Changes to a minibinder against a RelE/ParE family toxin

The target is a type II toxin-antitoxin system RelE/ParE family toxin from Actinomycetes.

Target sequence: MSPKRGDRVTVPPPDDEWDVRFGTSEAVRGWEELCRLALSNTRRCLEALRNGPRSRSNHERQHRLRGDLATHRHNGRDLEQWEYEVTSGGRVRYVINDDDHTVWIIYASPRHPKDTDR

Starting binder sequence: NREEEVETPFESMKAFLRYLLKKGPLTREERRAKLRRHADKNFGLQGIPVSDEEVDRLVEEVIEEVLRER

Modelled complex:
């Protein structure tokens, strides 16, 4: 719990920063792949989610999903779902829980579903 | 549908203050400062032009409403 010698130096986040967590195993794997393939853009994505998961000033990369994807069930609740375009093909989908000021990453992938190698 | 959305600045500010108060007690000035920072960020990120006076008024209104709920 307390920092140990060799740990990375951190500070507690400010209260107005969103806590960003993985909500699925697929999100973990996809995020790690995004980090390997597009680290700078992936870091920018994390910073954007921490700062404002509902930002409309970045609508070319960050937008609320509509239709059947407008909400996603997470831990028994239907939460609003958004998508961040990390790269031309890379996507991160997340849901927002205001009760605990948390963003849950539900899906991450460096490849758009319609982008295939074959 | 509209009641399930937490997208108005006023509703978002209330949700944030409720969250802060669950973490622990805040002084009057701490509530105002944290809520003001939240509001400034959210209005800016949503592209909503507001004056400092309007934001201050909203901050006080949110605080009054949330504390009244308790």

All structures and binding outcomes here are computed predictions, not measurements.

1. The first design makes H38Y in the binder's second helix, where the histidine has no lasting contact with the target. Think of H38Y as a predicted upgrade to binding. The tyrosine only grazes target D16, which hardly explains the gain. This design becomes the parent sequence, the basis for the next change.

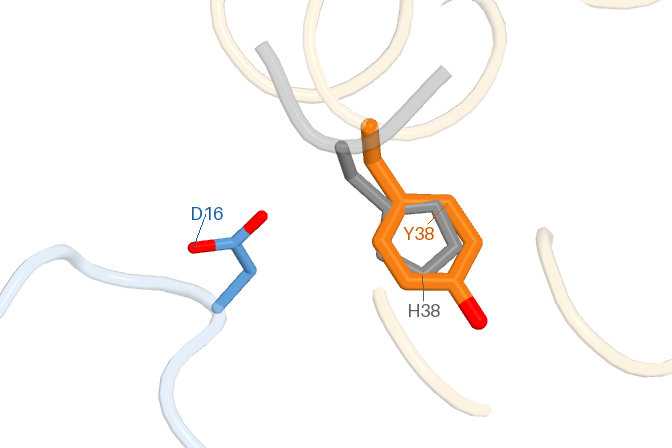
H38Y beside target D16, with the old side chain gray, the new one orange and target residues blue. The close-ups each come from a single predicted structure, whose polar contacts are dashed; the text goes by what most predictions agree on, which may be fewer bonds.

2. N42Q lengthens another helix 2 side chain with no steady target partner. In the N42Q variant, the modelled bond with the target is weaker than in the parent sequence. The glutamine finds no partner either. Binder E7 and Q46 pick up target R56, but binder K41 loses its hydrogen bond to the backbone of target N51, which may be the costlier event. N42 stays.

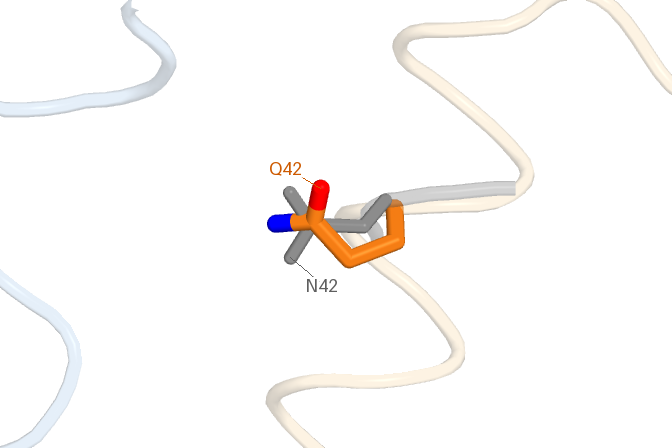
N42Q, with no target residue near enough to draw.

3. E11N removes a helix 1 charge that makes no regular target contact. For this variant, predicted affinity falls relative to the parent sequence. The asparagine is also unengaged, yet the binder shifts. Its K23 and R37 gain salt bridges to target D15 and D16, while hydrogen bonds from its K41 to target N51 and its L45 to target R56 disappear. The new ion pairs apparently do not compensate, and E11 stays.

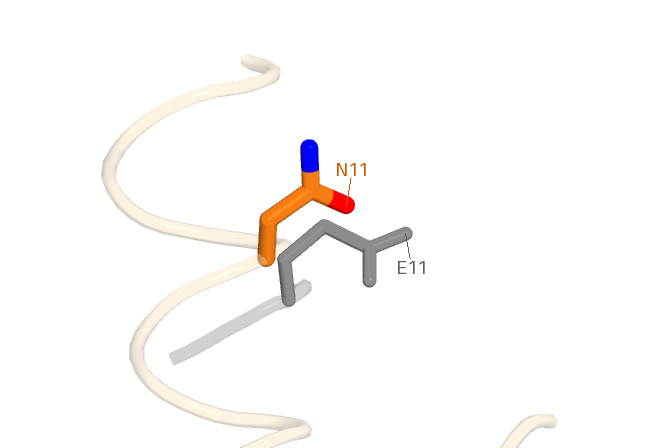
E11N, with no target residue in drawing range.

4. F16N/L20R/K41Y alters both of these helices. F16 lies against target D15, D16 and H101, and L20 brushes D15. K41 pairs with target D16 and hydrogen-bonds to the side chain and backbone of target N51. Placed in the parent sequence, these changes shift predicted binding very unfavorably and are dropped. The binder can no longer be placed reliably. Losing the aromatic packing or the lysine's hydrogen bonds could account for that, but the effects cannot be separated.

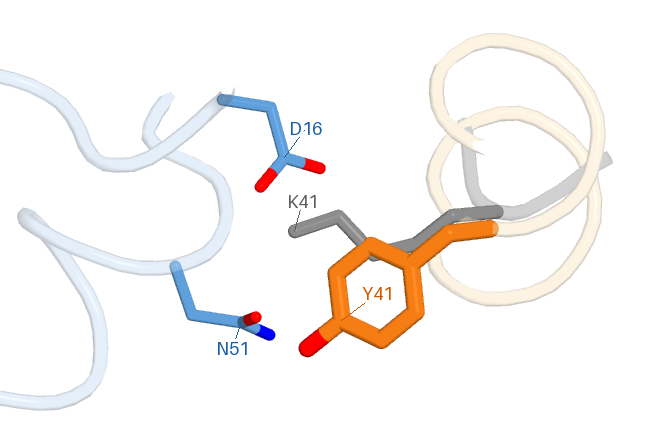
K41Y overlaid on the parent's pose, with target D16 and N51.

5. Next is E7R/Y19N/Q46P. E7 rests against target R54, near the like charge of target D98; Y19 covers target D100 and H101; and Q46 skims target R54 and R56. The combination seems to diminish predicted affinity greatly and is discarded. No dependable binding arrangement emerges. Removing the ring and putting proline into a helix are both plausible causes.

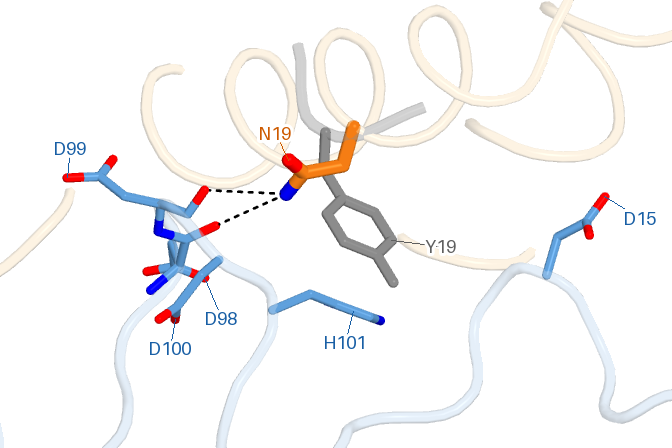
Y19N with target D15, D98, D99, D100 and H101.

6. E4L/K34Y replaces a glutamate that just reaches target R64 and T71, and a lysine that lies along target D15 in a salt bridge. Think of this pair as a large downgrade to predicted binding. The binder's position becomes uncertain. Taking a positive charge from target D15 without supplying another may be responsible, though E4L could contribute. Neither change is kept.

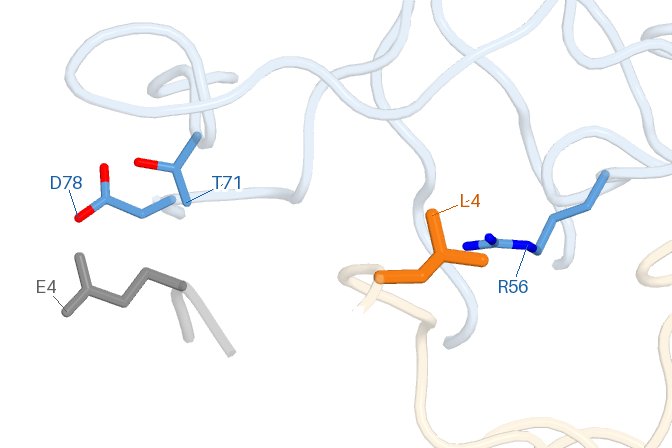
E4L overlaid on the parent's pose, with target R56, T71 and D78.

7. Q46R changes the helix 2 glutamine that lightly contacts target R54 and R56. In this variant, the bond with the target is predicted to be about as strong as in the parent sequence. The arginine packs against target R54 but brings like charges together, so the effects may cancel. Q46 stays.

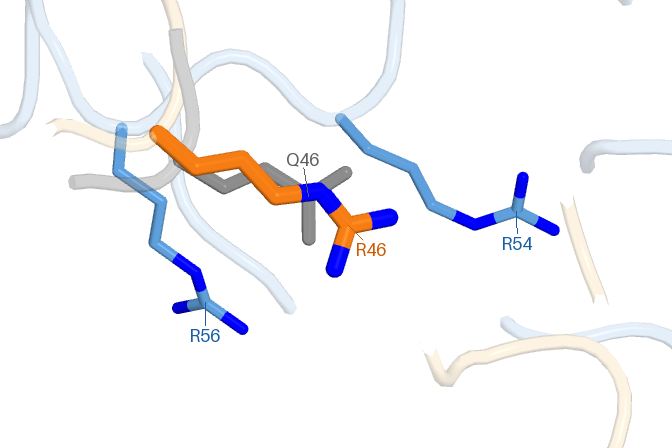
Q46R with target R54 and R56.

8. G44Y/V62A changes positions in helices 2 and 3, neither in steady contact with the target. For this variant, computed affinity rises relative to the parent sequence. The new side chains also stay clear of the target, so contacts explain neither the gain nor which change supplies it. Both are carried forward.

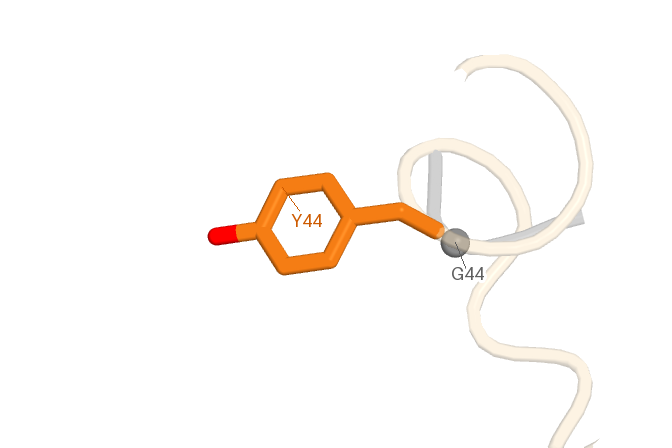
G44Y, with no target residue close enough to show.

9. L20R/K22R/K34G involves residues facing the target's acidic loops: L20 grazes D15, K22 hydrogen-bonds to the backbone of D99, and K34 forms a salt bridge with D15. Placed in the parent sequence, the trio shifts predicted binding favorably and is kept. Binder R20 now packs against target D15 and pairs with its charge, while R22 preserves the backbone bond. G34 scarcely reaches D15, but binder R37 gains a salt bridge to it. K34 thus looks dispensable when other cations serve that aspartate, although no single change can take the credit.

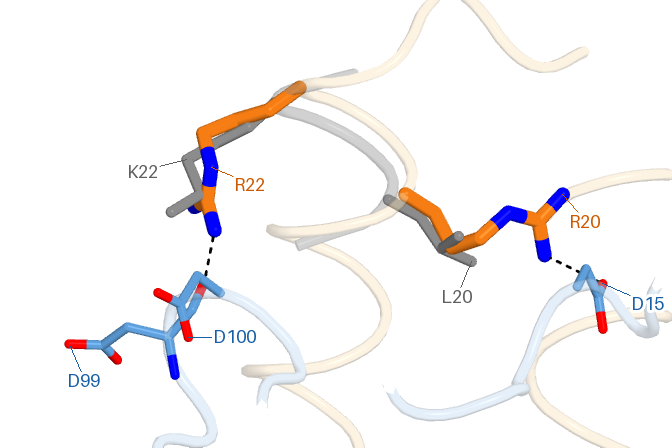
K22R and L20R with target D15, D99 and D100.

10. Y19L replaces the helix 1 ring that sits on target D100 and H101. It seems to diminish modelled affinity sharply, leaving no trustworthy pose. Leucine is hydrophobic but lacks a broad, flat face, which this patch probably needs. That reading also fits the earlier design containing Y19N. Y19 stays.

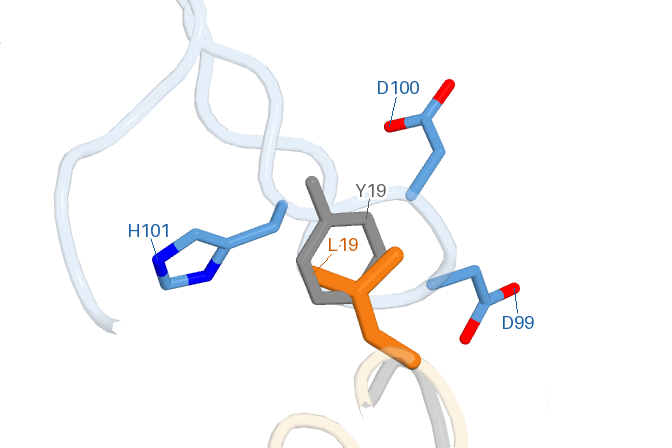
Y19L overlaid on the parent's pose, with target D99, D100 and H101.

11. E5D/Q46K changes E5, which has no steady partner in the current parent sequence, and Q46, which now packs against target R54. Think of the pair as a major downgrade to predicted binding. Binder D5 meets target R64, but K46 holds nothing, and binder L45 loses its packing against target S55 and its backbone hydrogen bonds to target R56 and S57. Release of that loop is the likely cost, whichever change triggers it. Both are dropped.

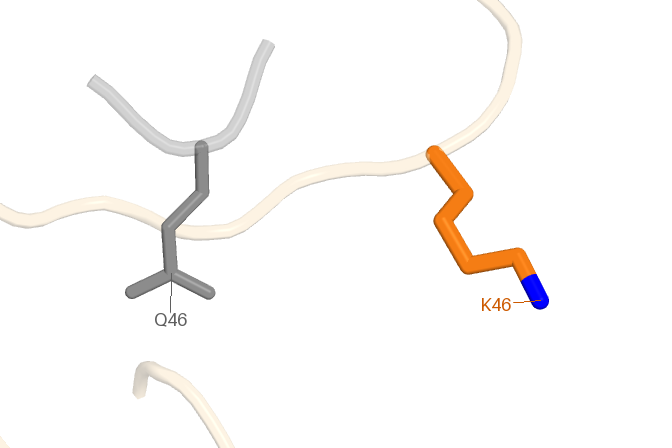
Q46K, with the old binder overlaid on the new pose and no target residue near enough to draw.

12. P9M replaces a helix 1 proline with no persistent target contact. In the P9M variant, the bond with the target is computed to be stronger than in the parent sequence. The methionine makes no steady contact either. It may simply suit the helix better, since proline lacks a backbone amide hydrogen. The change is carried forward.

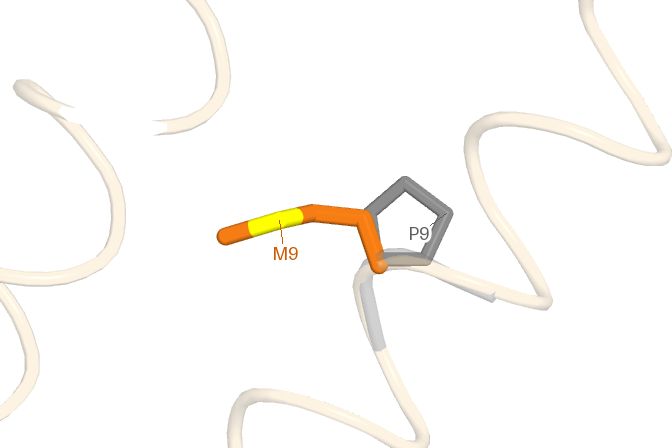
P9M, with no target residue within drawing distance.

13. K41R changes the lysine that links target D16 with the side chain and backbone of target N51. For this variant, predicted affinity falls relative to the parent sequence. Arginine packs against both residues and retains the salt bridge and side-chain hydrogen bond, but misses the backbone. Lysine's compact ammonium group probably fits this spot better, and it stays.

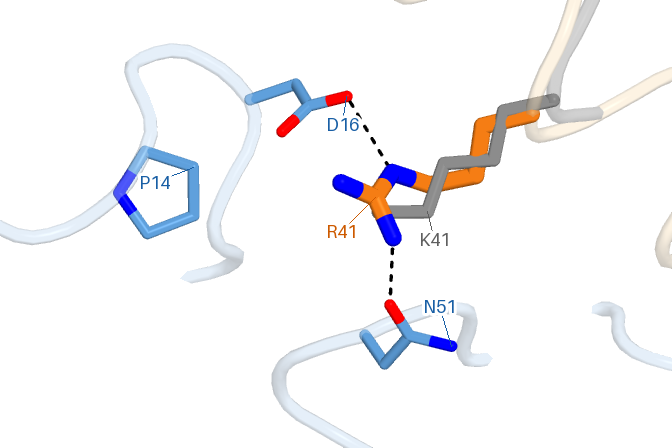
K41R with target P14, D16 and N51.

14. S12A/K41R combines that same change with the loss of a helix 1 serine that brushes target R54 and D98. Placed in the parent sequence, the pair shifts modelled binding very unfavorably. The alanine keeps those light contacts, while R41 holds target D16 but has no hydrogen bond to target N51. Since the drop exceeds that of K41R alone, S12A appears to add a cost, at least in this combination. Neither is kept.

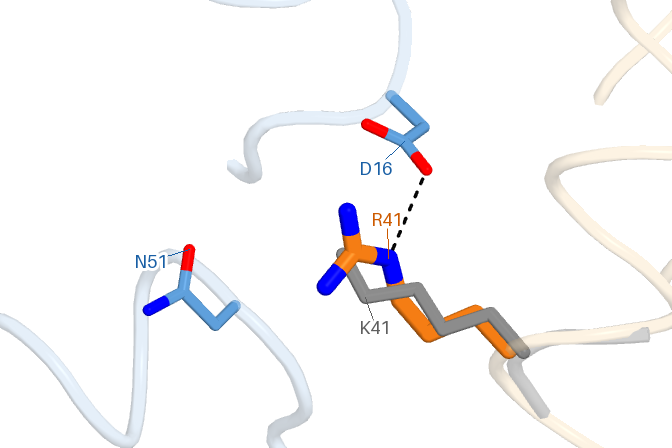
K41R with target D16 and N51.

15. Q46D puts a short acid in place of the glutamine resting on target R54. It seems to diminish predicted affinity severely. Despite its complementary charge, the aspartate finds no partner, and the binder moves. Its S12 gains hydrogen bonds to target R54 and D98, and its Y38 meets target W18, but L45 lets go of target S55, R56 and S57. Packing against R54, which glutamine and arginine manage and lysine and aspartate do not, may matter more than charge. Q46 stays.

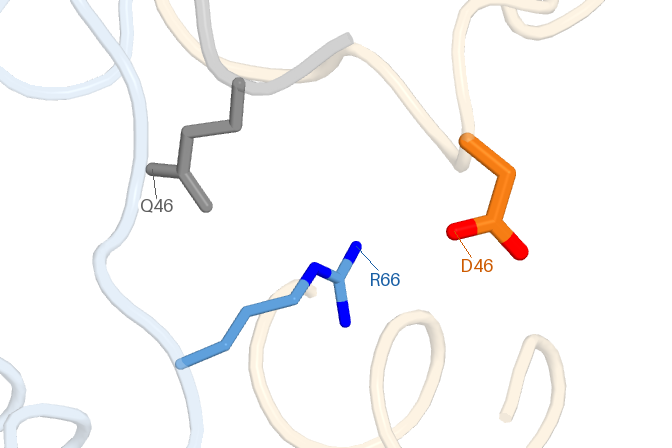
Q46D, with the old binder overlaid on the new pose and target R66 drawn.

16. L45N replaces the leucine that leans on target S55 and makes backbone-to-backbone hydrogen bonds with target R56 and S57. Think of L45N as a predicted downgrade to binding. Only the bond to R56 survives, suggesting that the nonpolar side chain helps seat the backbone against this loop. L45 stays.

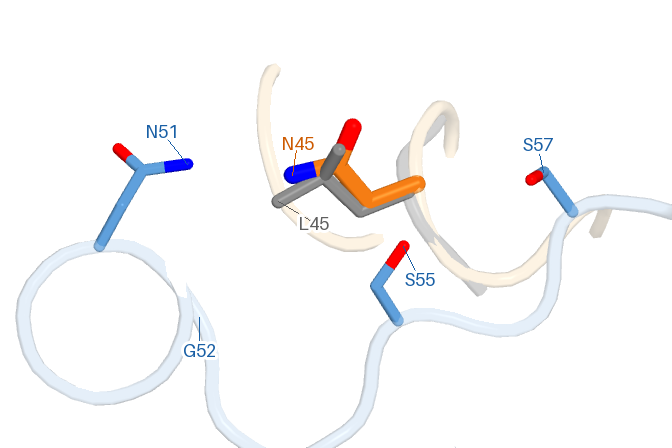
L45N with target N51, G52, S55 and S57.

The best overall is design 12, which carries P9M/L20R/K22R/K34G/H38Y/G44Y/V62A. Its predicted binding is far better than that of the starting binder, and its interface is modelled with confidence.

Final binder sequence: NREEEVETMFESMKAFLRYRLRKGPLTREERRAGLRRYADKNFYLQGIPVSDEEVDRLVEEAIEEVLRER

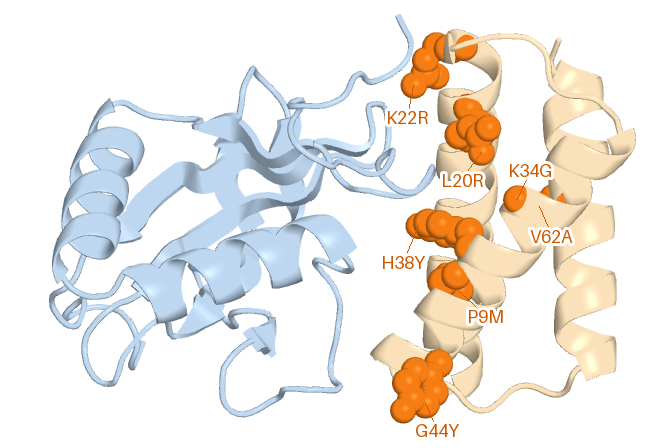
The final complex, with the target pale blue, the binder pale orange and side chains that differ from the start as orange spheres.

The predictions favor a binder that meets the target's acidic loops with aromatic rings and positive charges. In helix 1, that means F16 against target D15, D16 and H101, Y19 on target D100 and H101, R20 paired with target D15, and a donor such as R22 for the backbone of target D99. In helix 2, they favor R37 at target D15 and specifically a lysine at 41, joining target D16 to N51. They also favor a nonpolar L45, with its backbone bonded to target R56 and S57, and a side chain at 46 that packs against target R54.

They argue against removing the ring at binder position 19, using arginine at 41, asparagine at 45 or aspartate at 46, and probably against stripping positive charge from around target D15. Positions with little or no target contact also count: the predictions prefer binder M9, Y38 and the Y44/A62 pair, with E11 and N42 left as they are.